# Design review: a nanobody against a Thermoprotei peptidase A2 protein

The starting design is a 116-residue nanobody (VHH) that sets all three CDRs against a loop-rich face of a peptidase A2 domain-containing protein from Thermoprotei. All structures and binding changes here come from a computer model's assessment of each variant, not from measurement.

Target, possibly one domain of the full protein: MRLGHGGEFTFKPVKWYVGHVWVEVIVGNLEGTARRSVKALVDTGATLTVLPRWLAEELGIKPHAVSRVETGAGVITMERGRAYVEIAGRGEVVPVLISDVIDKVLVGMTTLEVLELEVDPITGQLKERALMLYTAGVR

Starting design: QLQLVESGGGLVQAGGSMRLSCAASGTLTISAMGWHRQAPGKQRELVAKIVGEYIKYDDSVKGRFTISRDNTKNTVYLQMNSLKVEDTAVYYCAAGTYEFVGLWYWGQGTQVTVSS

This is the structural model for those sequences.
């Protein structure tokens, strides 16, 4: 029914119910001494943004911890760092995972939320989203 | 479901050449392919990989080995020239996928033996 893009690596669709949302992002180190603009795939199924190892190394982003990551193949560990991520003029320092096996940045859900962005489910594009603050009743 | 099938190993004289091939099949979306090797008593080590447009070689093989890919067949090749006895190892095809971004999948391995 839905087809993946690019014949190179695709045996099945990536995200057929949402579509592919590509955005230009700026990724940088915390010191502000290196930044790079790349096309990234928005992946609302990922909690944290994932950087390719080559990009983390180019920017001098060093992991400081590991995280347990639930996948369809079970729970694994991945290295975790911090990076500046900017989309549509909105930037924040966010936690990121680092992968040896991907070539592109995957923009995770928490990064979108802190940048006040979301995927519009009708258009499949990013739109502005207010932060949420819902308080429980207190006496 | 990802299967990796290596071919091309064997015995070769020092100074000779050999070409390894690895074909991937399955339902996962491949993001990376490459070759690792394990010599007797050593840990498995990267030889070369392709991740998107990024290519990386181990320093010990730069200038002698060339990794390439046929994107229409999900196949990766390792051309090994100017082989040395130190290149003797089991060579494993490896693949990474977008579905499991923290994992390498491995082939069964093929023996490469370089004799003097």

Numbering runs sequentially along each chain, without an antibody scheme.

The interface centres on the target's V101, I102 and D103. Binder S31 hydrogen-bonds to the backbone of target V101, which binder A32 and W104 also touch. Binder V51 and Y98 rest on target I102 and meet D103, Y98 through a hydrogen bond. The binder's own V101 lies against target M78 and I102, and its backbone bonds to target S99.

Farther out, binder F100 covers target T71, G72 and A73, and binder L103 meets target I76. Binder Y54 leans on target W54, and framework R69 on target F9.

Each mutant is built on and compared with the template, meaning the best design so far.

## 1. V101L

Swapping the binder's V101 for leucine in CDR3 is predicted to destabilize the complex greatly. The valine fits against target M78 and I102 while its backbone bonds to target S99. The mutant has no reliable pose to inspect, but leucine's longer reach may crowd this spot and pull the backbone away. The template is unchanged.

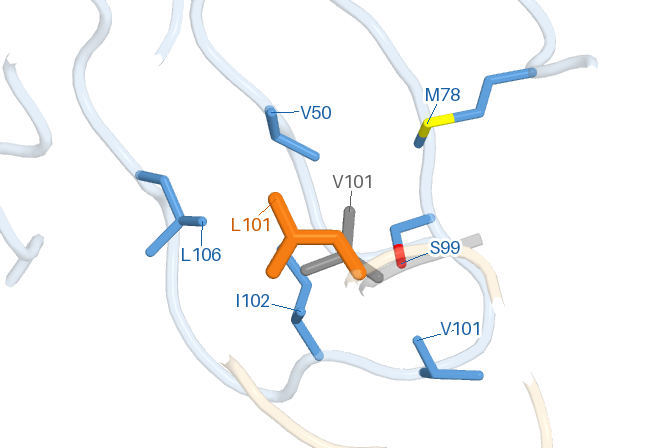
V101L near target M78, S99 and I102, with the old side chain gray, the new one orange and target residues blue. Throughout, dashed lines are the polar contacts of just the one model drawn; only those that persist from model to model count as bonds in the text.

## 2. G102W

Tryptophan at CDR3 position 102 brings a large predicted destabilization. The glycine only grazes target I76, M78 and V101, and the mutant cannot be placed with confidence. There may be no room for an indole, or the loop may need glycine's backbone freedom. Glycine stays.

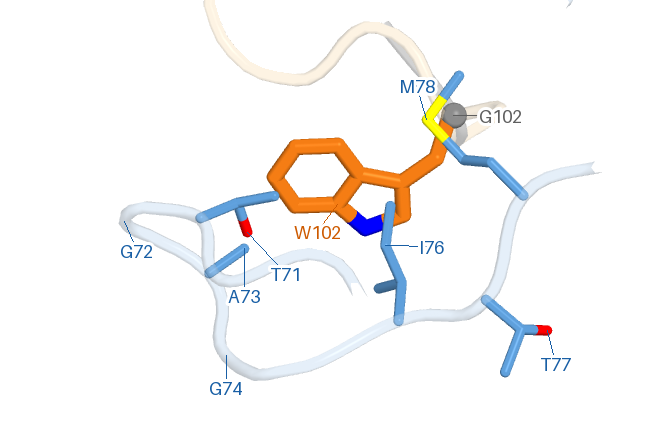
G102W laid onto the template's pose, beside target T71 to G74, I76 and M78.

## 3. Y98G and F100I

Together, these CDR3 swaps are predicted to destabilize the complex severely. They remove the tyrosine that touches target I102 and bonds to D103, along with the ring covering target T71 to A73. No dependable pose emerges. Losing the tyrosine is a plausible cause, but the two effects cannot be separated, and neither swap is kept.

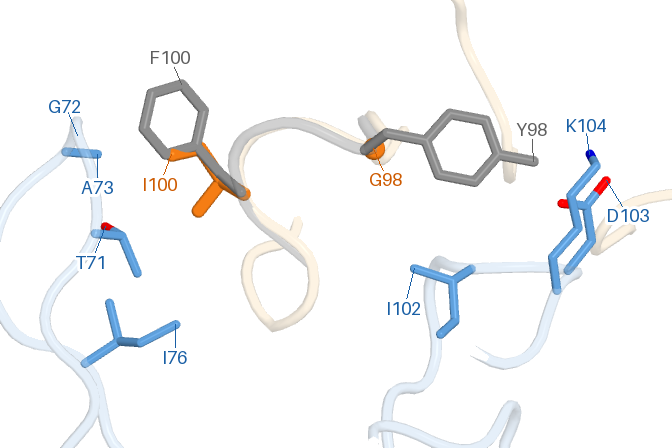
Y98G and F100I with target T71 to A73 and I102 to K104.

## 4. I30M

Methionine at CDR1 position 30 leaves predicted stability about where it was. Neither side chain holds a steady contact with the target. The binder shifts so that its Y98 bonds to the backbones of target D103 and K104 and reaches L106, yet these additions bring no clear benefit. The template keeps isoleucine.

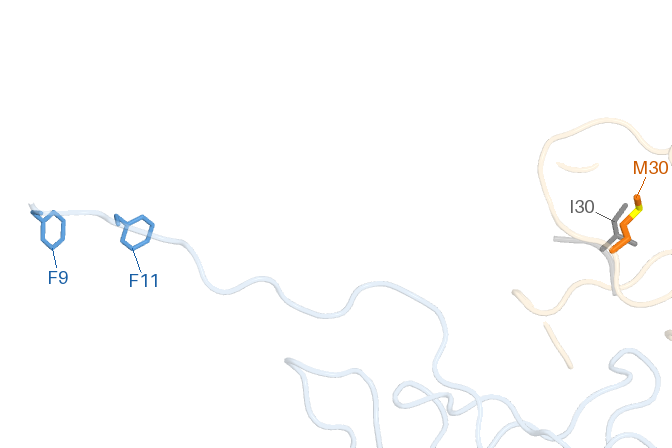
I30M beside target F9 and F11.

## 5. F100N

The CDR3 swap F100N is predicted to stabilize the complex. Phenylalanine lay across target T71, G72 and A73, whereas asparagine just brushes target T71, A73, I76 and V101. The gains appear elsewhere: binder T29 meets target W16, binder I30 meets target F11, and binder Y98 meets target L106. A smaller, polar residue may let the nanobody settle with CDR1 closer to the target's aromatic residues. This mutant becomes the template.

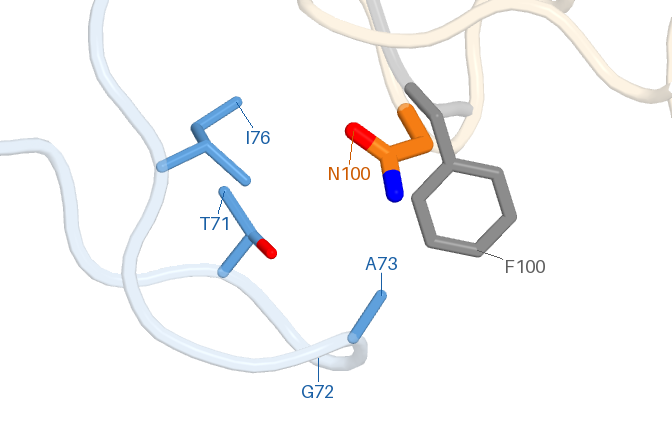
F100N next to target T71, G72, A73 and I76.

## 6. E99L

Replacing E99 in CDR3 with leucine is predicted to destabilize the complex. Neither residue touches the target steadily, so the effect looks indirect, perhaps through the loop's shape. As the pose moves, binder T29 and I30 leave target W16 and F11, and a hydrogen bond from binder K49 to the backbone of target D100 breaks. Glutamate is retained.

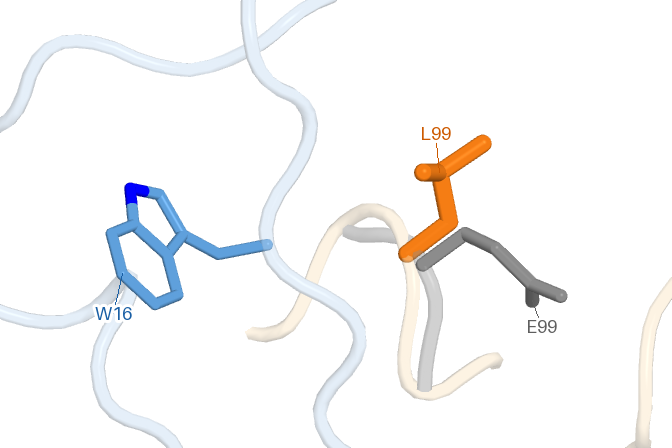
E99L shown with target W16.

## 7. L103G

Trimming CDR3's L103 to glycine makes no appreciable difference to predicted stability. The leucine's contact with target I76 disappears, and glycine merely skims target V101. That hydrophobic contact seems to contribute little on balance. The template remains the F100N design.

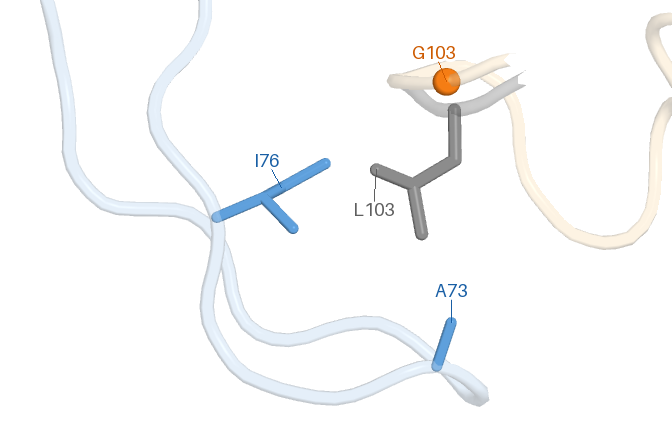
L103G near target A73 and I76.

## 8. W104Y

With tyrosine in place of W104 in CDR3, the complex is predicted to be less stable. Both rings rest on target V101, so the local contact does not explain the result. The binder does move, losing its CDR1 contacts with target W16 and F11 and its K49 bond to target D100. The swap is dropped.

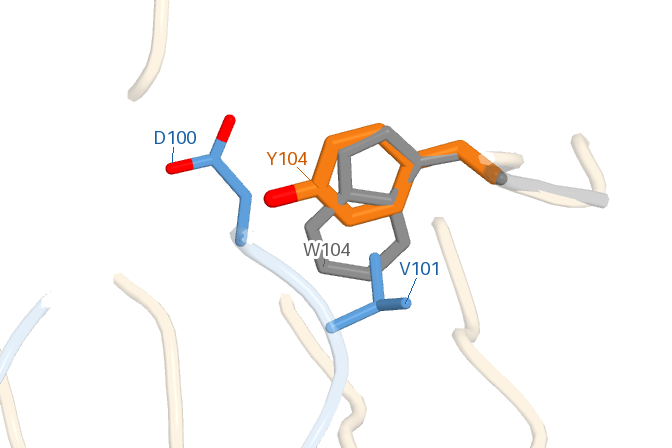
W104Y beside target D100 and V101.

## 9. G52R

Arginine at CDR2 position 52 is predicted to destabilize the complex sharply. The glycine sits at the edge of contact with target D103. Although arginine could in principle pair with that acid, the mutant yields no trustworthy pose. Its bulk, or the loss of glycine's flexibility, may outweigh any charge attraction. The template keeps G52.

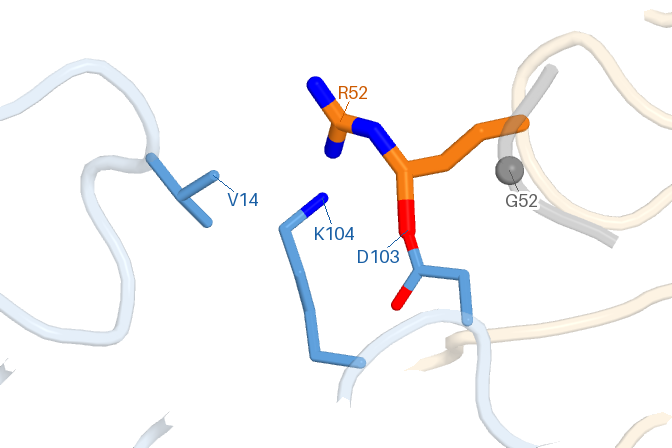
G52R with target V14, D103 and K104.

## 10. M33W and Y54F

Pairing M33W in CDR1 with Y54F in CDR2 is predicted to destabilize the complex. Binder position 33 has no steady target contact in either form, and F54 leans on target W54 as the tyrosine did. The pose nevertheless shifts, releasing binder T29, I30 and K49 from target W16, F11 and D100, respectively. Either added bulk within the nanobody or the missing hydroxyl could be responsible. Neither swap carries forward.

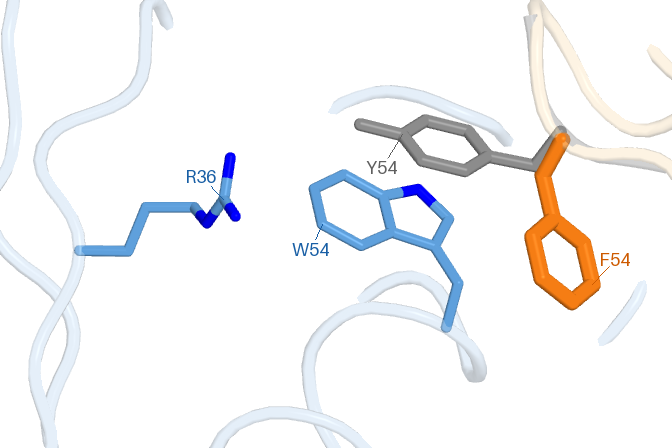
Y54F near target R36 and W54.

## 11. T29W and V101P

T29W in CDR1 and V101P in CDR3 are together predicted to stabilize the complex. Where threonine touched only target W16, tryptophan spreads across target W16, H20, W22 and L41, a largely aromatic and hydrophobic patch suited to a broad ring. Proline preserves the backbone bond to target S99 and the contact with I102, adds target L106, and may stiffen CDR3.

In the adjusted pose, binder S31 gains target I102, while binder Y98 gives up target W16 and L106. Either swap could account for the benefit, and both join F100N in the new template.

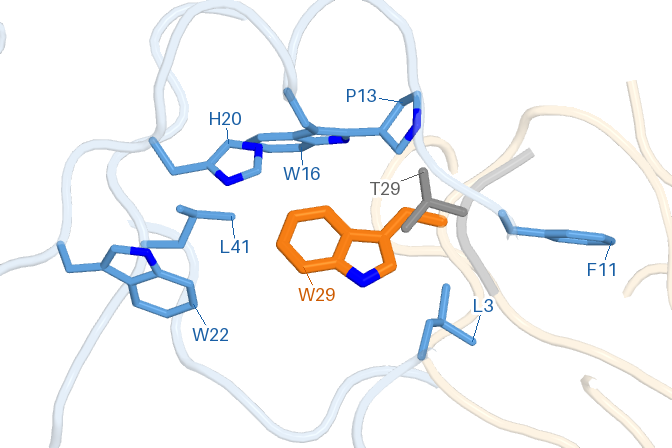
T29W among target W16, H20, W22 and L41.

## 12. S31R

The predicted effect of S31R in CDR1 is destabilizing. Serine bonds to the backbone of target V101 and touches I102. Arginine instead reaches target F9 and forms a salt bridge with target D103, while the binder shifts and its P101 loses target I102. The new charge pair apparently fails to make up for the close fit of the small residue, and serine stays.

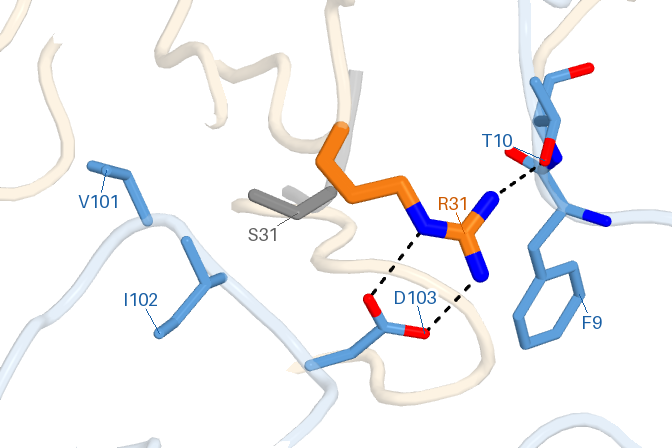
S31R with target F9, V101, I102 and D103.

## 13. W29G and Y98P

A large destabilization is predicted when W29G in CDR1 accompanies Y98P in CDR3. Glycine abandons the target patch around W16 and W22. Tyrosine lay on target I102 and K104 and bonded to D103, whereas proline only grazes I102 and L106. Binder K49 also loses its bond to target D100, and binder V51 and P101 come off target I102. Two likely anchors vanish at once, so their shares of the loss are unknown. The template stands.

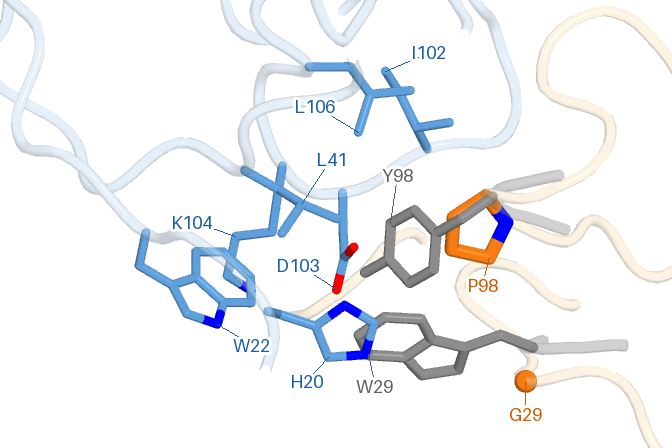
W29G and Y98P with target H20, W22, L41 and I102 to K104.

## 14. G26I

Isoleucine at CDR1 position 26 is predicted to destabilize the complex. Glycine lightly touches target F11, but isoleucine finds no steady partner, and the pose moves. Binder Y98 regains target L106 without rescuing the mutant. A side chain here may alter the path of CDR1, and the swap is not kept.

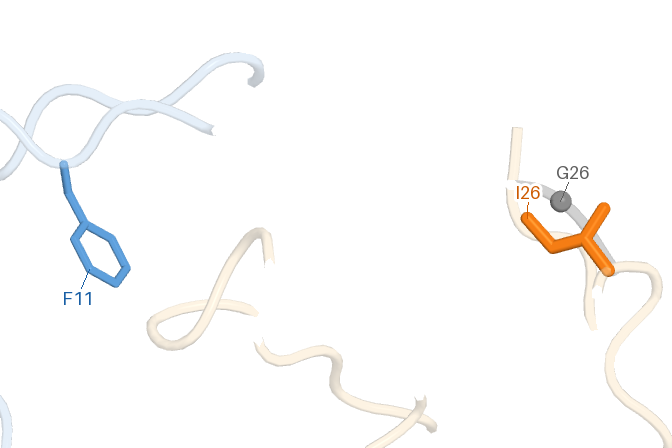
G26I beside target F11.

## 15. W104I

Predicted stability is essentially unchanged by W104I in CDR3. Isoleucine scarcely reaches target V101, on which tryptophan rested, but a shift brings binder P101 against target V50. The large ring thus appears dispensable, although tyrosine fared less well on the earlier template. Tryptophan remains in place.

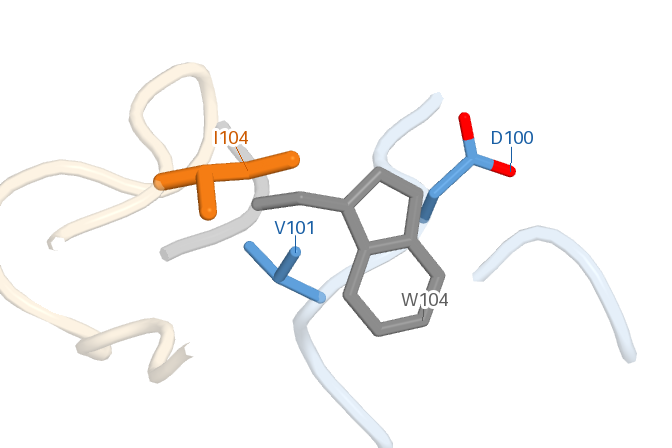
W104I near target D100 and V101.

## 16. G26Q

Changing the binder's G26 to glutamine is predicted to make the complex less stable. The faint contact with target F11 goes, nothing steady replaces it, and the pose shifts. Since both a flexible polar side chain and a branched hydrophobic one are unfavorable, glycine's small size or backbone freedom probably matters here. G26 is retained.

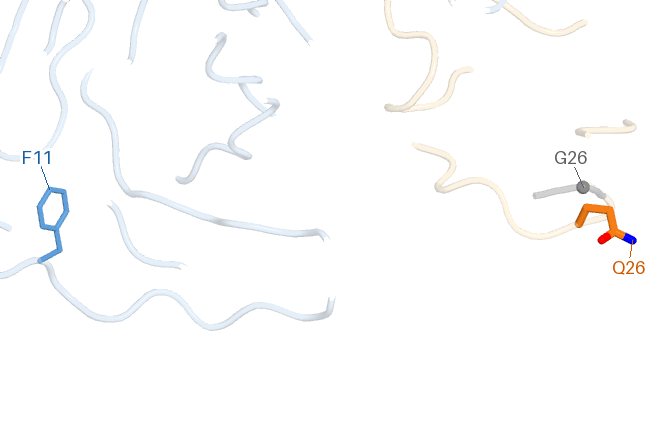
G26Q shown with target F11.

## 17. W29L and W104Y

The mutant combining W29L in CDR1 with W104Y in CDR3 is predicted to destabilize the complex strongly. Of the tryptophan's broad patch, leucine keeps only a glancing touch on target H20. Binder Y104 still rests on target V101, but binder P101 slips off target I102. Leucine seems too small to span the patch, though W104Y was unfavorable alone and may share the blame. Both swaps are discarded.

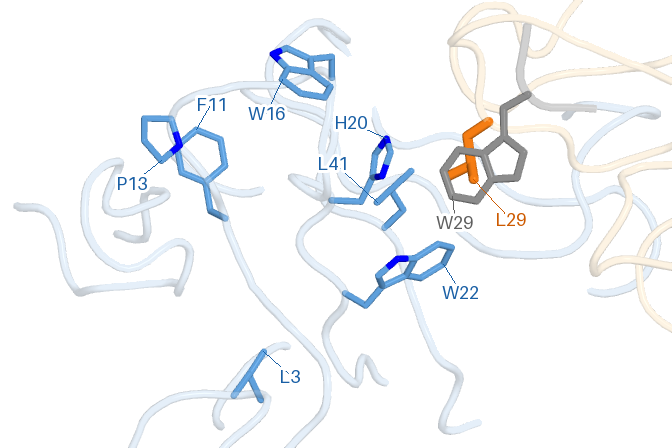
W29L among target W16, H20, W22 and L41.

## 18. I30L

The CDR1 swap I30L is predicted neither to stabilize nor to destabilize the complex appreciably. Leucine loses the isoleucine's contact with target F11. In the shifted pose, binder S31 bonds to the side chain and backbone of target D103, and binder A32 forms a backbone-to-backbone bond with target V101. These changes may roughly cancel, and the template keeps I30.

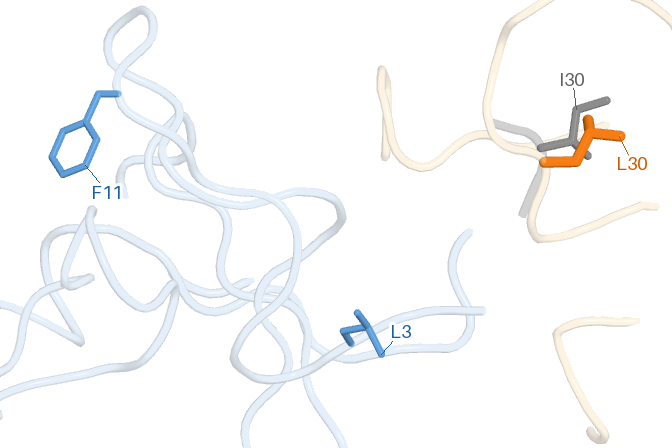
I30L beside target L3 and F11.

## The final design and what the target wants

The best design is mutant 11, which carries T29W, F100N and V101P. Its complex is predicted to be far more stable than the starting one, with moderate confidence in the modelled interface.

Final design: QLQLVESGGGLVQAGGSMRLSCAASGTLWISAMGWHRQAPGKQRELVAKIVGEYIKYDDSVKGRFTISRDNTKNTVYLQMNSLKVEDTAVYYCAAGTYENPGLWYWGQGTQVTVSS

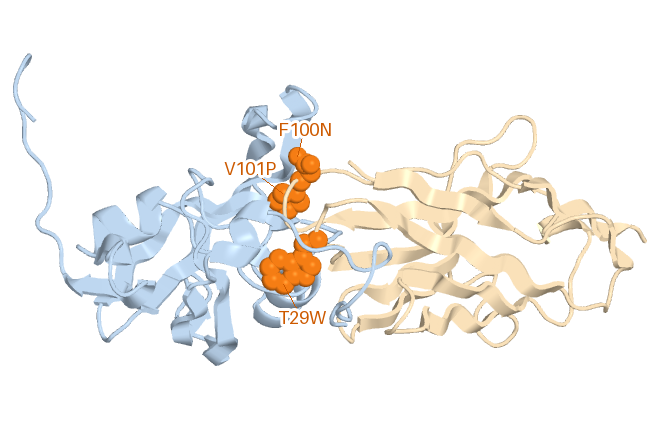
The whole final complex, with the target pale blue, the binder pale orange and the T29W, F100N and V101P side chains as orange spheres.

The predictions favor a close grip on the target stretch from S99 to L106. The binder's A32, V51, Y98 and P101 supply nonpolar surface around target V101 and I102. Hydrogen bonds run from binder S31 and K49 to the target backbone, from binder Y98 to target D103, and from the backbone of binder P101 to target S99. A second site, the target's W16, H20, W22 and L41, appears to want a large aromatic at binder position 29. The evidence for binder W29, Y98 and P101, however, comes from paired swaps.

Around these contacts, the predictions favor compact binder residues: glycine at 26, 52 and 102, serine at 31, and asparagine over phenylalanine at 100. Binder positions 30 and 103 tolerate the swaps tried, and 104 accepts tryptophan or isoleucine. The changes to avoid, by the same predictions, are bulk at those glycines, leucine at 99 or 101, tyrosine at 104, M33W combined with Y54F, and arginine at 31 or 52, even with the target's acidic D103 close by.